The target was pimeloyl-ACP methyl ester carboxylesterase from Actinomycetota.

Target sequence: MSTFLLLHGGGGVQTMSGFGDLLAERTQSRVMLPTHPGFGGTPRSAGVTTVADLAASYVEMLDELDLTDVTVIGNSFGGWLAAEIALRKSPRVTGVAIVDGIGIEVDGHPLTDVSGLSPAELRTYSFHDPAKLPVPPSAGGPSPDVQALLAYTGPTMSDPTLLERLGDIDVPVHVVWGESDRIADPEYGKAYAAAIPRSTYTLLPATGHLPQLETPELLLAAVLS

Starting nanobody, numbered sequentially along the chain: QVQLVESGGGLVQAGDSLRLACAASGIRLRYLDMGWFRQAPGKEREYIARISTVGSSTYYADSVKGRYTISRDNAKNTAYLQMNSLKPEDTANYYCAAAISFTLVKWEKGFDYWGQGTQVTVSS

Computed backbone of the complex, before any changes:
């Protein structure tokens, strides 16, 4: 039985639950959507402090659950996490989708600093059509989820070694990007894809940083292609 | 080999409380959502409660909300159902179940592991 592991970004597990339902219905596959420790008011796990530590903990989870034929789909922070999982070379992971991911450093295409944005600003940076979507998680002040995110990623939300290390990924990777993403722009996404030997790059029209919320059918088509 | 074993069932009077336990072996519960179901004779199985892997989210059916409390102790690899203010209509075989890390909503589907059940009988 194939398994999808969905990895949420800074907006929390609820930002992917609808897509998880859609994916399960359309594929008849097992869909997992864990809450990252520290998000949603949950405690951090002892000894799990970095993105690499969290990636290792998810590989351990796959081992304990004896899962095979796993496709990892990550959005934003979850996209970085998906890349780090792929770099660990678990034989259980057979494919990856990086959806508007972060974690790399691309000259001339910096990530937008979300910690300083008001909720209204975050909506305009995150969505192609923010009027049609629920208010994104709060920003512009300390929130538990933003603090949890930054504790994993550090203040730059990147690892300067990641872009080069992506060349070591040896599974198929879909790199999927919203054309209106103003958090990590499409050129940032192209750099992600260019660094991965067995990748495709799909640009989603009328879509921002959260395709699973804004254009879930387009994301589904891209991930299953 | 994964096993879930319920305990704590029995015969009680209306208004009493009872605590069910679900002990797991062969897997660490911290990776799993835990749920409770019940089935009265001749009726369909009813999904009554769920708790997320880390205990941050819970669900309760309207029939038990306010009277039942699901909890978990991941260090003891055990989940619990505290049942208060019991009624004769709560008489059923109670099953614990585990889902591989689904936080997906209200779905009563997708539970991968099931206990054998423990009987709760509430006399009027």
């Amino acid at each position: 039985m194939s398994t999808f592991l969905l990895l949420h970004g800074g907006g929390g597990v609820q930002t992917m639950s609808g897509f998880g339902d859609l994916l399960a219905e359309r594929t008849q596959s097992r869909v997992m959507l864990p809450t990252h420790p520290g998000f949603g008011g949950t405690p951090r796990s002892a000894g799990v402090t970095t993105v690499a530590d969290l990636a290792a903990s998810y590989v351990e989870m796959l081992d304990e659950l004896d899962l095979t034929d796993v496709t990892v789909i990550g959005n934003s922070f979850g996209g970085w996490l998906a890349a780090e999982i792929a770099l660990r070379k678990s034989p259980r992971v057979t494919g990856v989708a990086i959806v508007d991911g972060i974690g790399i450093e691309v000259d001339g295409h910096p990530l937008t600093d979300v910690s300083g944005l008001s909720p209204a600003e975050l909506r305009t940076y995150s969505f192609h059509d923010p009027a049609k979507l629920p208010v994104p998680p709060s920003a512009g002040g300390p929130s538990p989820d933003v603090q949890a995110l930054l504790a994993y990623t550090g203040p730059t939300m990147s690892d300067p070694t990641l872009l080069e290390r992506l060349g070591d990924i040896d599974v198929p990777v879909h790199v999927v990007w919203g054309e209106s993403d103003r958090i990590a722009d499409p050129e940032y996404g192209k750099a992600y894809a260019a660094a991965i030997p067995r990748s495709t790059y799909t640009l989603l029209p009328a879509t921002g940083h959260l395709p699973q919320l804004e254009t879930p059918e387009l994301l589904l088509a891209a991930v299953l292609s | 080999q994964v096993q879930l074993v319920e305990s704590g069932g029995g015969l009680v009077q209306a208004g009493d409380s009872l605590r069910l336990a679900c002990a797991a072996s062969g897997i660490r519960l911290r990776y799993l959502d835990m749920g409770w179901f019940r089935q009265a004779p001749g009726k369909e199985r009813e999904y009554i409660a769920r708790i997320s892997t880390v205990g941050s989210s819970t669900y309760y059916a309207d029939s038990v909300k306010g009277r039942y409390t699901i909890s978990r102790d991941n260090a003891k690899n055990t989940a619990y159902l505290q049942m208060n203010s019991l009624k004769p209509e709560d008489t059923a075989n109670y099953y614990c179940a585990a889902a591989i890390s689904f936080t997906l909503v209200k779905w009563e589907k997708g539970f991968d592991y099931w206990g054998q059940g423990t009987q709760v009988t509430v006399s009027s």

All structures and binding effects here were computed, and confirming them would take experiments.

## Mutant 1: R28D/Y31K/S101G

R28D/Y31K/S101G was predicted to impair binding severely relative to the starting design, which remained the current lead. In the lead's CDR1, R28 formed salt bridges with target E60 and E64, and Y31 lay against target M61, E64 and L65. S101 in CDR3 only grazed target M32. The mutant could not be placed reliably. An aspartate facing glutamates may have been repelled, but its effect was not isolated.

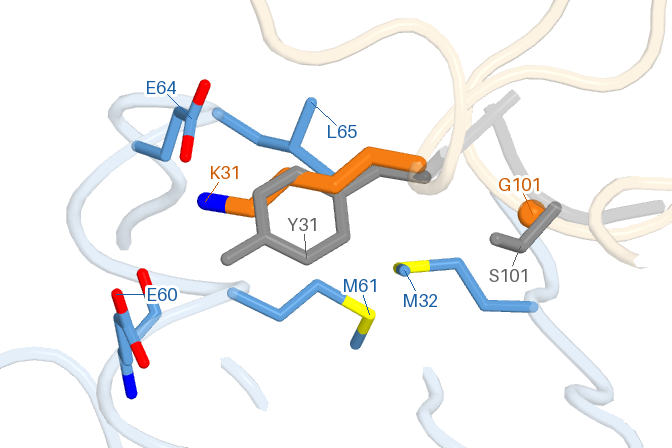
Y31K and S101G overlaid on the earlier pose near target M32, M61, E64 and L65, with old side chains in gray, new ones in orange and target residues in blue. Dashes in these pictures mark polar contacts in a single prediction; the description keeps to bonds found in a majority of the models.

## Mutant 2: G110D

G110D left predicted binding essentially unchanged and was not kept. Neither residue at this CDR3 position held a steady contact with the target. Elsewhere in the loop, S101 and F102 gained hydrogen bonds to the backbone of target V31, and T103 settled against target G20, without a net benefit.

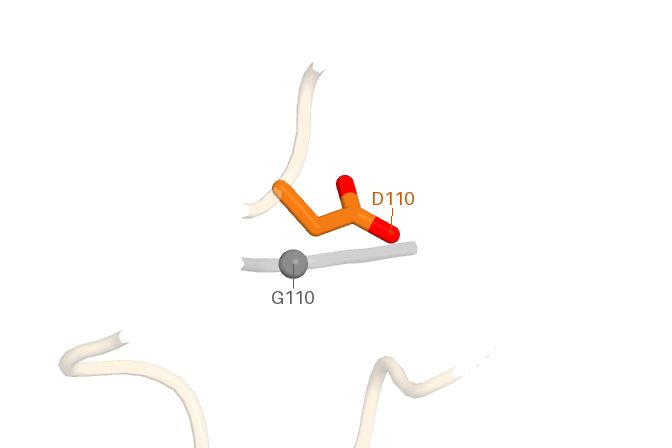
G110D, with no target residue near enough to be drawn.

## Mutant 3: R28Y/L104K/D112E

The predicted effect of R28Y/L104K/D112E was neutral, so the current lead stood. Y28 rested on target E64 without the arginine's salt bridges. In CDR3, K104 made fuller contact with target D21 than leucine had, E112 preserved the salt bridge to target R30, and I100 lost contact with target L65. Either each mutation was tolerated or their effects offset one another.

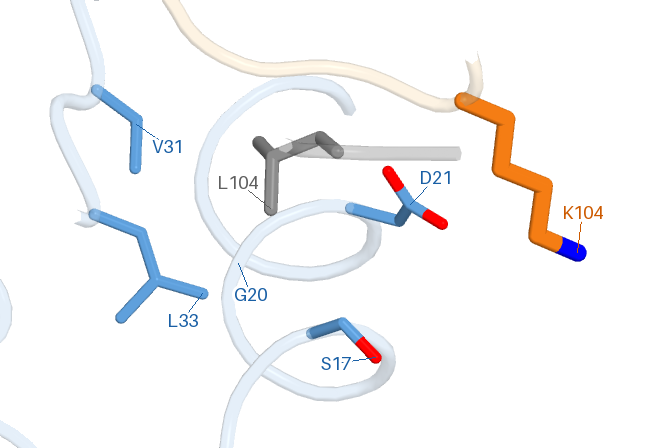
L104K near target S17, G20, D21, V31 and L33.

## Mutant 4: R30L/Y31K/T103S

R30L/Y31K/T103S gave a predicted loss and was dropped. K31 traded the tyrosine's packing for a salt bridge with target E64. Binder position 30 had no steady contact before or after, and position 103 touched the target only lightly. The nanobody shifted, gaining CDR3 backbone hydrogen bonds with target V31 and L33 while R28 loosened on target E64 and V54 left target T42. A charge pair may have been a poor substitute for a ring over target M61 and L65.

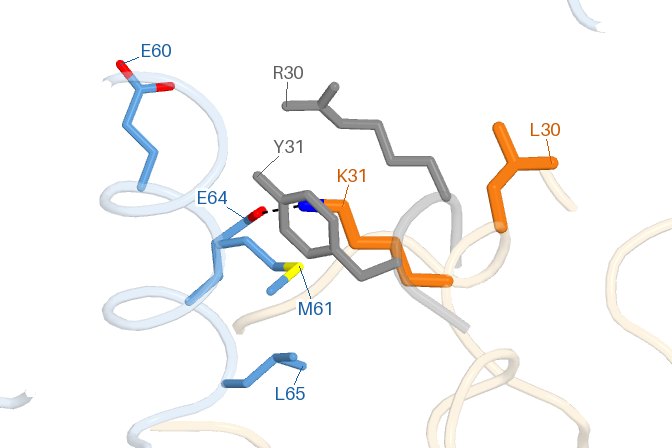
Y31K and R30L near target E60, M61, E64 and L65.

## Mutant 5: Y31T/S101D/D112T

Y31T/S101D/D112T was expected to be a much weaker binder than the current lead and was discarded. No dependable binding pose emerged. The mutations removed both the ring that covered target M61 and L65 and the carboxylate that paired with target R30, while adding a charge near target M32. Any of these could have contributed.

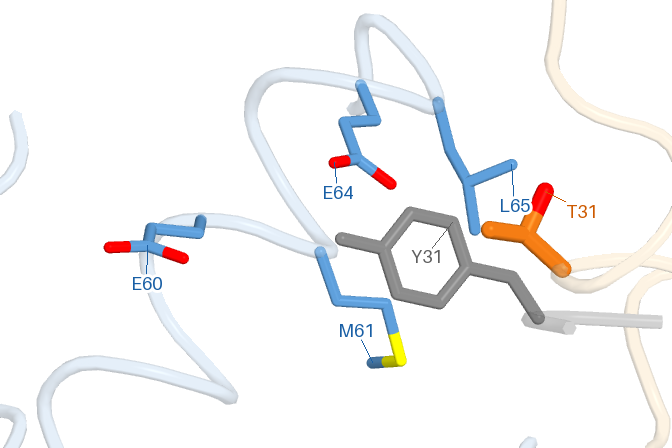
Y31T beside target E60, M61, E64 and L65.

## Mutant 6: R28I

R28I alone was predicted to impair binding and was not retained. The arginine had reached target E60 and E64, whereas the isoleucine mutant had no well-defined pose. Since tyrosine had been accommodated in mutant 3, lost charge was probably not the whole explanation. A branched, wholly nonpolar side chain may have been ill suited to this acidic helix surface.

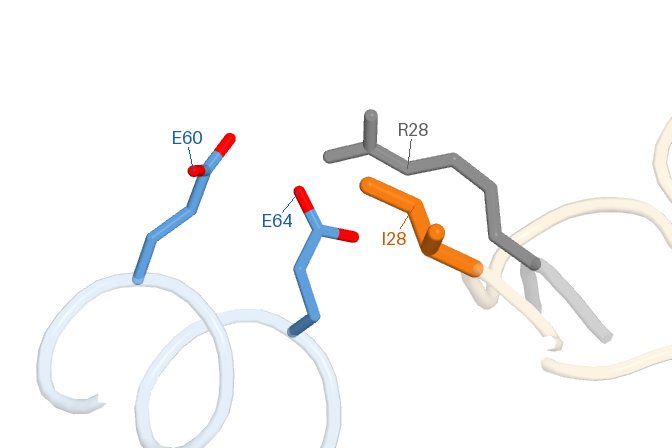
R28I next to target E60 and E64.

## Mutant 7: Y31K/L32A/I100Q

A large predicted loss followed Y31K/L32A/I100Q, leaving the current lead in place. Binder I100 had nestled among target R30, M32, L65 and L67, with binder Y31 and, marginally, L32 also meeting L65. The mutant's placement was uncertain. Making these side chains polar or smaller plausibly stripped the cover from a largely hydrophobic patch.

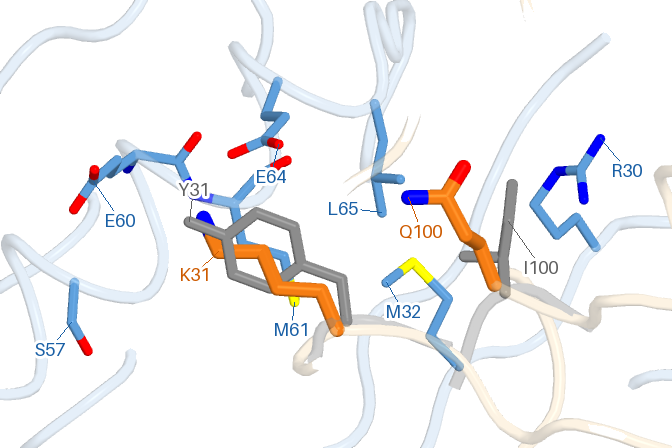
I100Q and Y31K overlaid on the earlier pose near target R30, M32, M61, E64 and L65.

## Mutant 8: S56N/F102N/T103F

S56N/F102N/T103F was predicted to improve binding and became the current lead. Where T103 had only brushed target L33, F103 packed against target S17, G20, D21, V31 and L33. N102 kept the old contact with target M32 and added a hydrogen bond to the backbone of target L33, while S101 gained one to that of target V31. In CDR2, N56 came just within reach of target T35.

Glycine has no side chain, so target G20 probably left room for a ring between helix and strand. The new packing and the hydrogen bonds were both plausible sources of the gain.

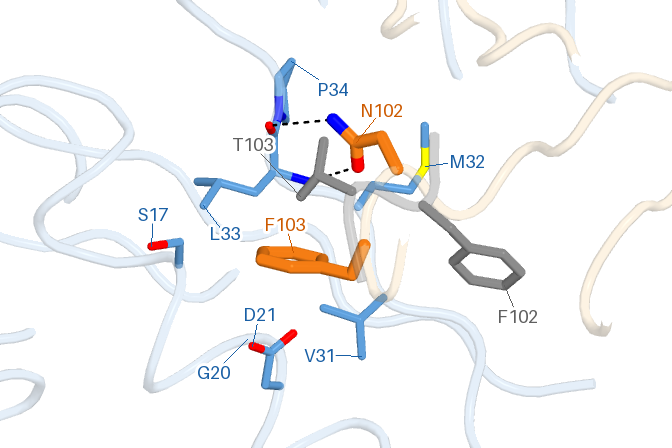
T103F and F102N near target S17, G20, D21, V31, M32 and L33, with the old binder overlaid on the new pose.

## Mutant 9: I100F/F103S/Y113F

For I100F/F103S/Y113F, the predicted effect was strongly negative, and the mutations were set aside. The pose moved, although F100 met the same target residues as the isoleucine had. S103 held none of the ring's contacts, and F113 lost the tyrosine's faint touch on target L65. Emptying the site around target G20 seemed the likeliest cause, though the mutations were not separated.

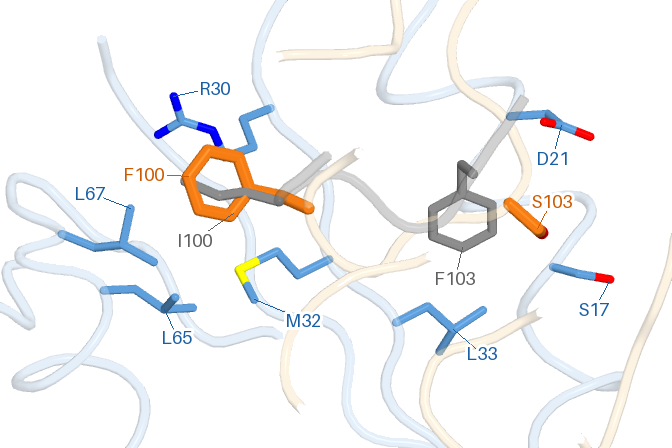
I100F and F103S with target S17, D21, R30, M32, L33, L65 and L67.

## Mutant 10: W107R

W107R produced a large predicted gain and was carried forward into the current lead. The CDR3 tryptophan had only skimmed target E25, and the arginine made no lasting target contact, so the contacts did not explain the result. Longer-range attraction to target D21 and E25, or a change in the loop's preferred shape, remained conjecture.

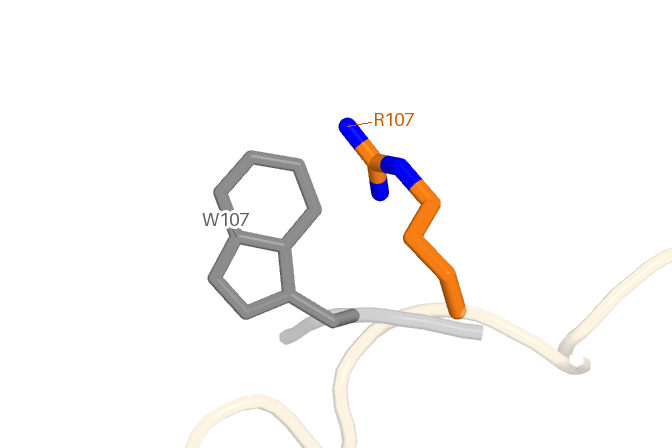
W107R with the old binder overlaid on the new pose and no target residue close enough to show.

## Mutant 11: F103T

The reversion F103T was expected to make a weaker binder, so the current lead kept its phenylalanine. Threonine retained the contact with target V31 but gave up target S17, G20, D21 and L33. New packing of binder L104 against target D21 did not compensate. This single mutation suggested that the site needed a side chain large enough to span helix and strand.

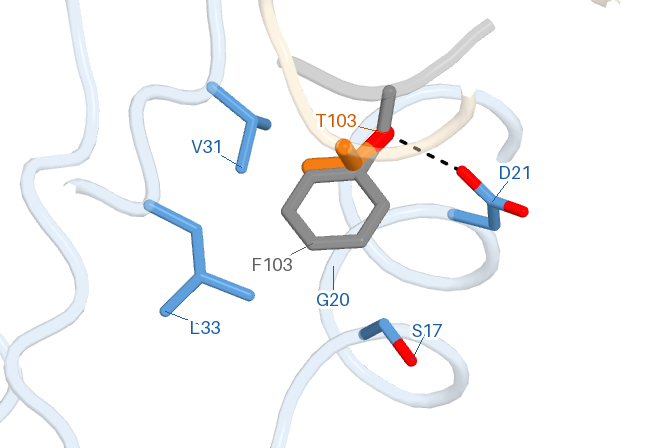
F103T near target S17, G20, D21, V31 and L33, with the old binder overlaid on the new pose.

## Mutant 12: R28S/S101N/F103Y

R28S/S101N/F103Y was predicted to impair binding greatly and was not adopted. S28 lost the salt bridges and scarcely reached target E64, which paired with binder R30 instead. N101 lay against target R30 and V31 but lacked the serine's hydrogen bond to the V31 backbone, and binder N102 lost its own backbone bond there. Y103 kept the ring's contacts except target S17. Weaker pairing along the target strand may have mattered, but no mutation could be singled out.

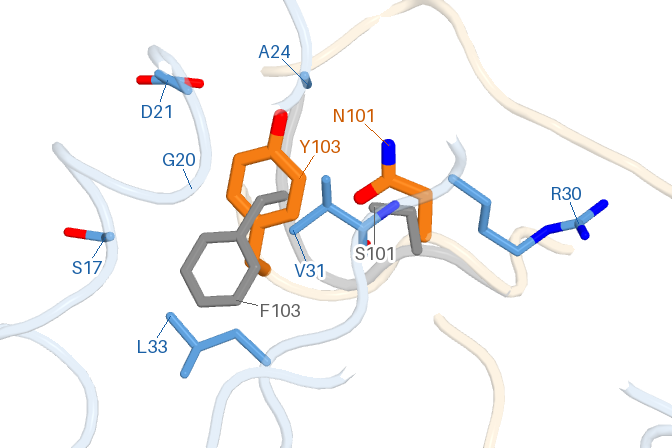
F103Y and S101N near target S17, G20, D21, R30 and V31, with the old binder overlaid on the new pose.

## Mutant 13: R28H/N102Y/D112Y

R28H/N102Y/D112Y brought a steep predicted loss, and the current lead was unchanged. The mutant found no convincing position on the target. In the lead, R28 and D112 had formed salt bridges, while N102 had hydrogen-bonded to the backbone of target V31 and L33. Phenylalanine had fitted at 102 earlier, so the combined loss of polar interactions seemed a better explanation than ring size alone.

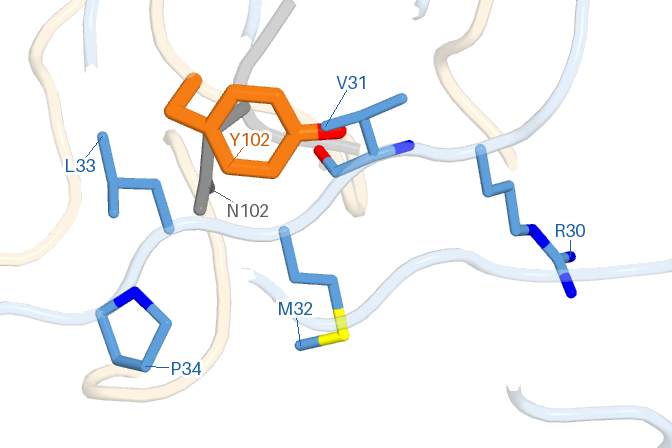
N102Y overlaid on the earlier pose beside target R30, V31, M32, L33 and P34.

## Mutant 14: G110D

Made again, now on the current lead, G110D had a positive predicted effect and was kept. Position 110 still had no stable target contact, but packing appeared elsewhere: binder R30 on target P37, L104 on target E25, and Y113 on target L65. Replacing a flexible glycine may have steadied CDR3. Because the same mutation was neutral in mutant 2, its benefit apparently depended on the mutations acquired since.

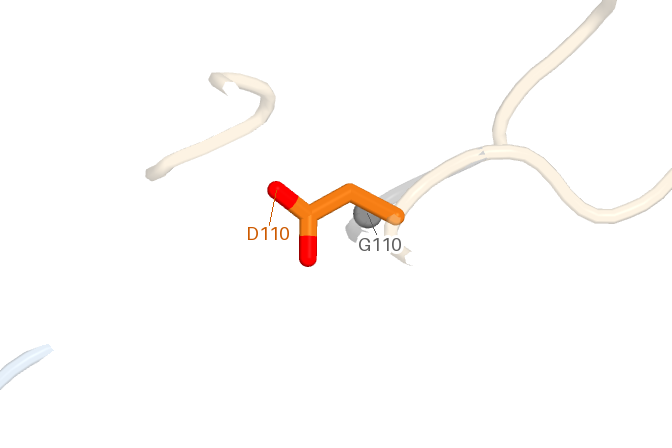
G110D, with no target residue within drawing range.

## Mutant 15: R28H

R28H was expected to bind about as well as the current lead and was not carried forward. Histidine replaced the salt bridges to target E60 and E64 with hydrogen bonds and packing at E64, while binder R30 let go of target T35 and P37. A polar ring that engaged E64 could apparently stand in for the charge pairs.

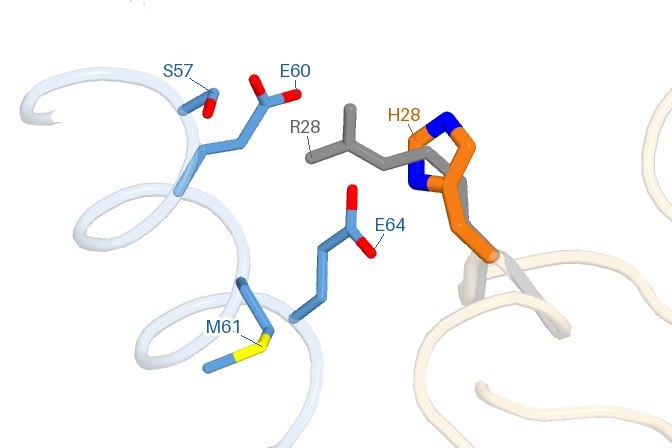
R28H beside target S57, E60, M61 and E64.

## Mutant 16: G26R/R30H/L104T

The predicted effect of G26R/R30H/L104T was sharply negative, so the current lead stayed. R26, like the glycine, hardly touched target E64. Binder H30 lost the arginine's hydrogen bond to the backbone of target T35 and its packing on P37. L104 had leaned on target A24 and E25, whereas T104 only grazed A24. Binder Y31 also took over from Y113 at target L65. The losses at 30 and 104 were both plausible causes.

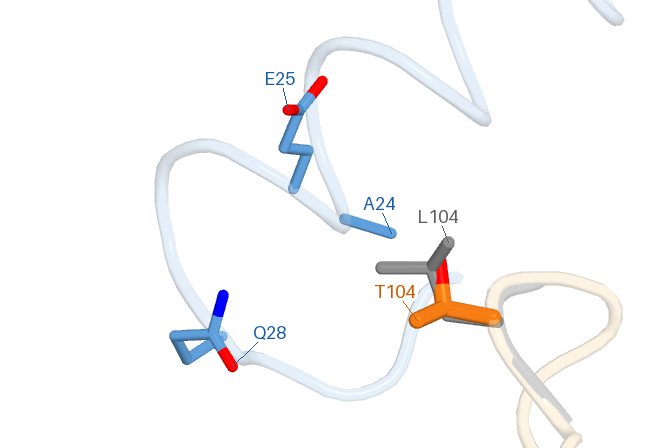
L104T near target A24, E25 and Q28.

## Mutant 17: F103T

Repeated on the current lead, F103T gave a large predicted loss and was again rejected. Of the ring's contacts, threonine kept only target G20. Binder R30 also left target T35 and P37, and Y113 left target L65. Added packing by R28 and Y31 on target E64, and a backbone hydrogen bond from L104 to target D21, did not make up the difference. The ring may have helped seat the whole nanobody.

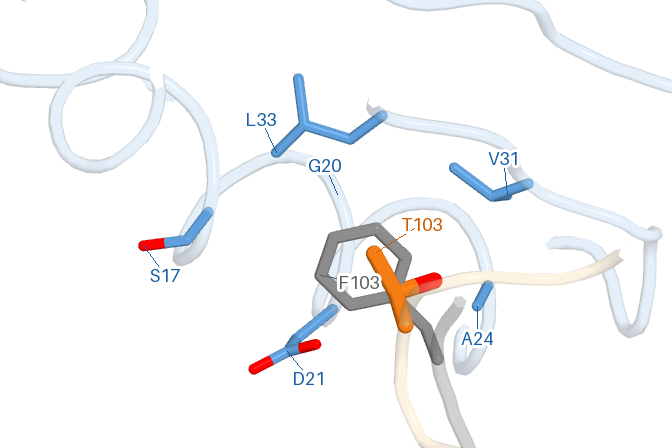
F103T among target S17, G20, D21, A24, V31 and L33.

## The final design and what the predictions favored

The best design was mutant 14, which carried S56N/F102N/T103F/W107R/G110D. It had a confidently modelled interface and was expected to be a much stronger binder than the starting nanobody.

Final sequence: QVQLVESGGGLVQAGDSLRLACAASGIRLRYLDMGWFRQAPGKEREYIARISTVGNSTYYADSVKGRYTISRDNAKNTAYLQMNSLKPEDTANYYCAAAISNFLVKREKDFDYWGQGTQVTVSS

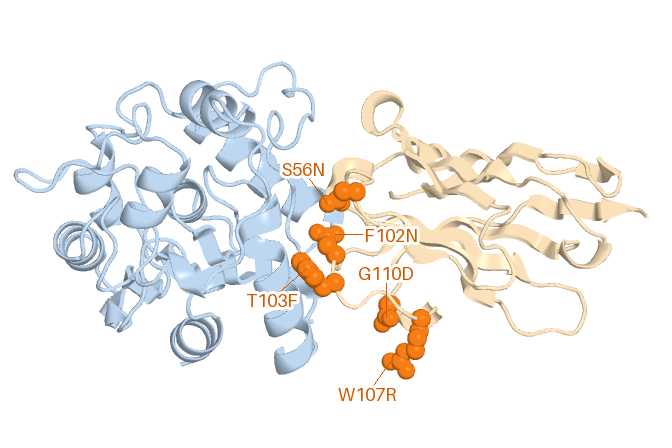
The whole final complex, with the target in pale blue, the binder in pale orange and side chains that differ from the start as orange spheres.

The predictions favored a CDR3 laid along target R30 to L33. The best-supported requirement was a large hydrophobic ring at binder position 103, with phenylalanine reaching from target S17, G20 and D21 to V31 and L33. Beside it, small polar S101 and N102 hydrogen-bonded to the target backbone, hydrophobic I100 covered target M32 and L67, L104 met target A24 and E25, and an acid at 112 paired with target R30. These neighbouring preferences were less certain, since they came from combined mutations. Away from direct contact, R107 and, in the later background, D110 each improved predicted binding.

In CDR1, the favored designs kept aromatic Y31 near target M61, I27 and L32 by target L65, and an arginine at 30 that could reach target T35 and P37. Position 28 suited a side chain able to engage target E64, such as arginine or histidine. The predictions argued most directly against threonine at 103 and isoleucine at 28, and more tentatively against removing the ring at 31, the serine at 101 or the negative charge at 112.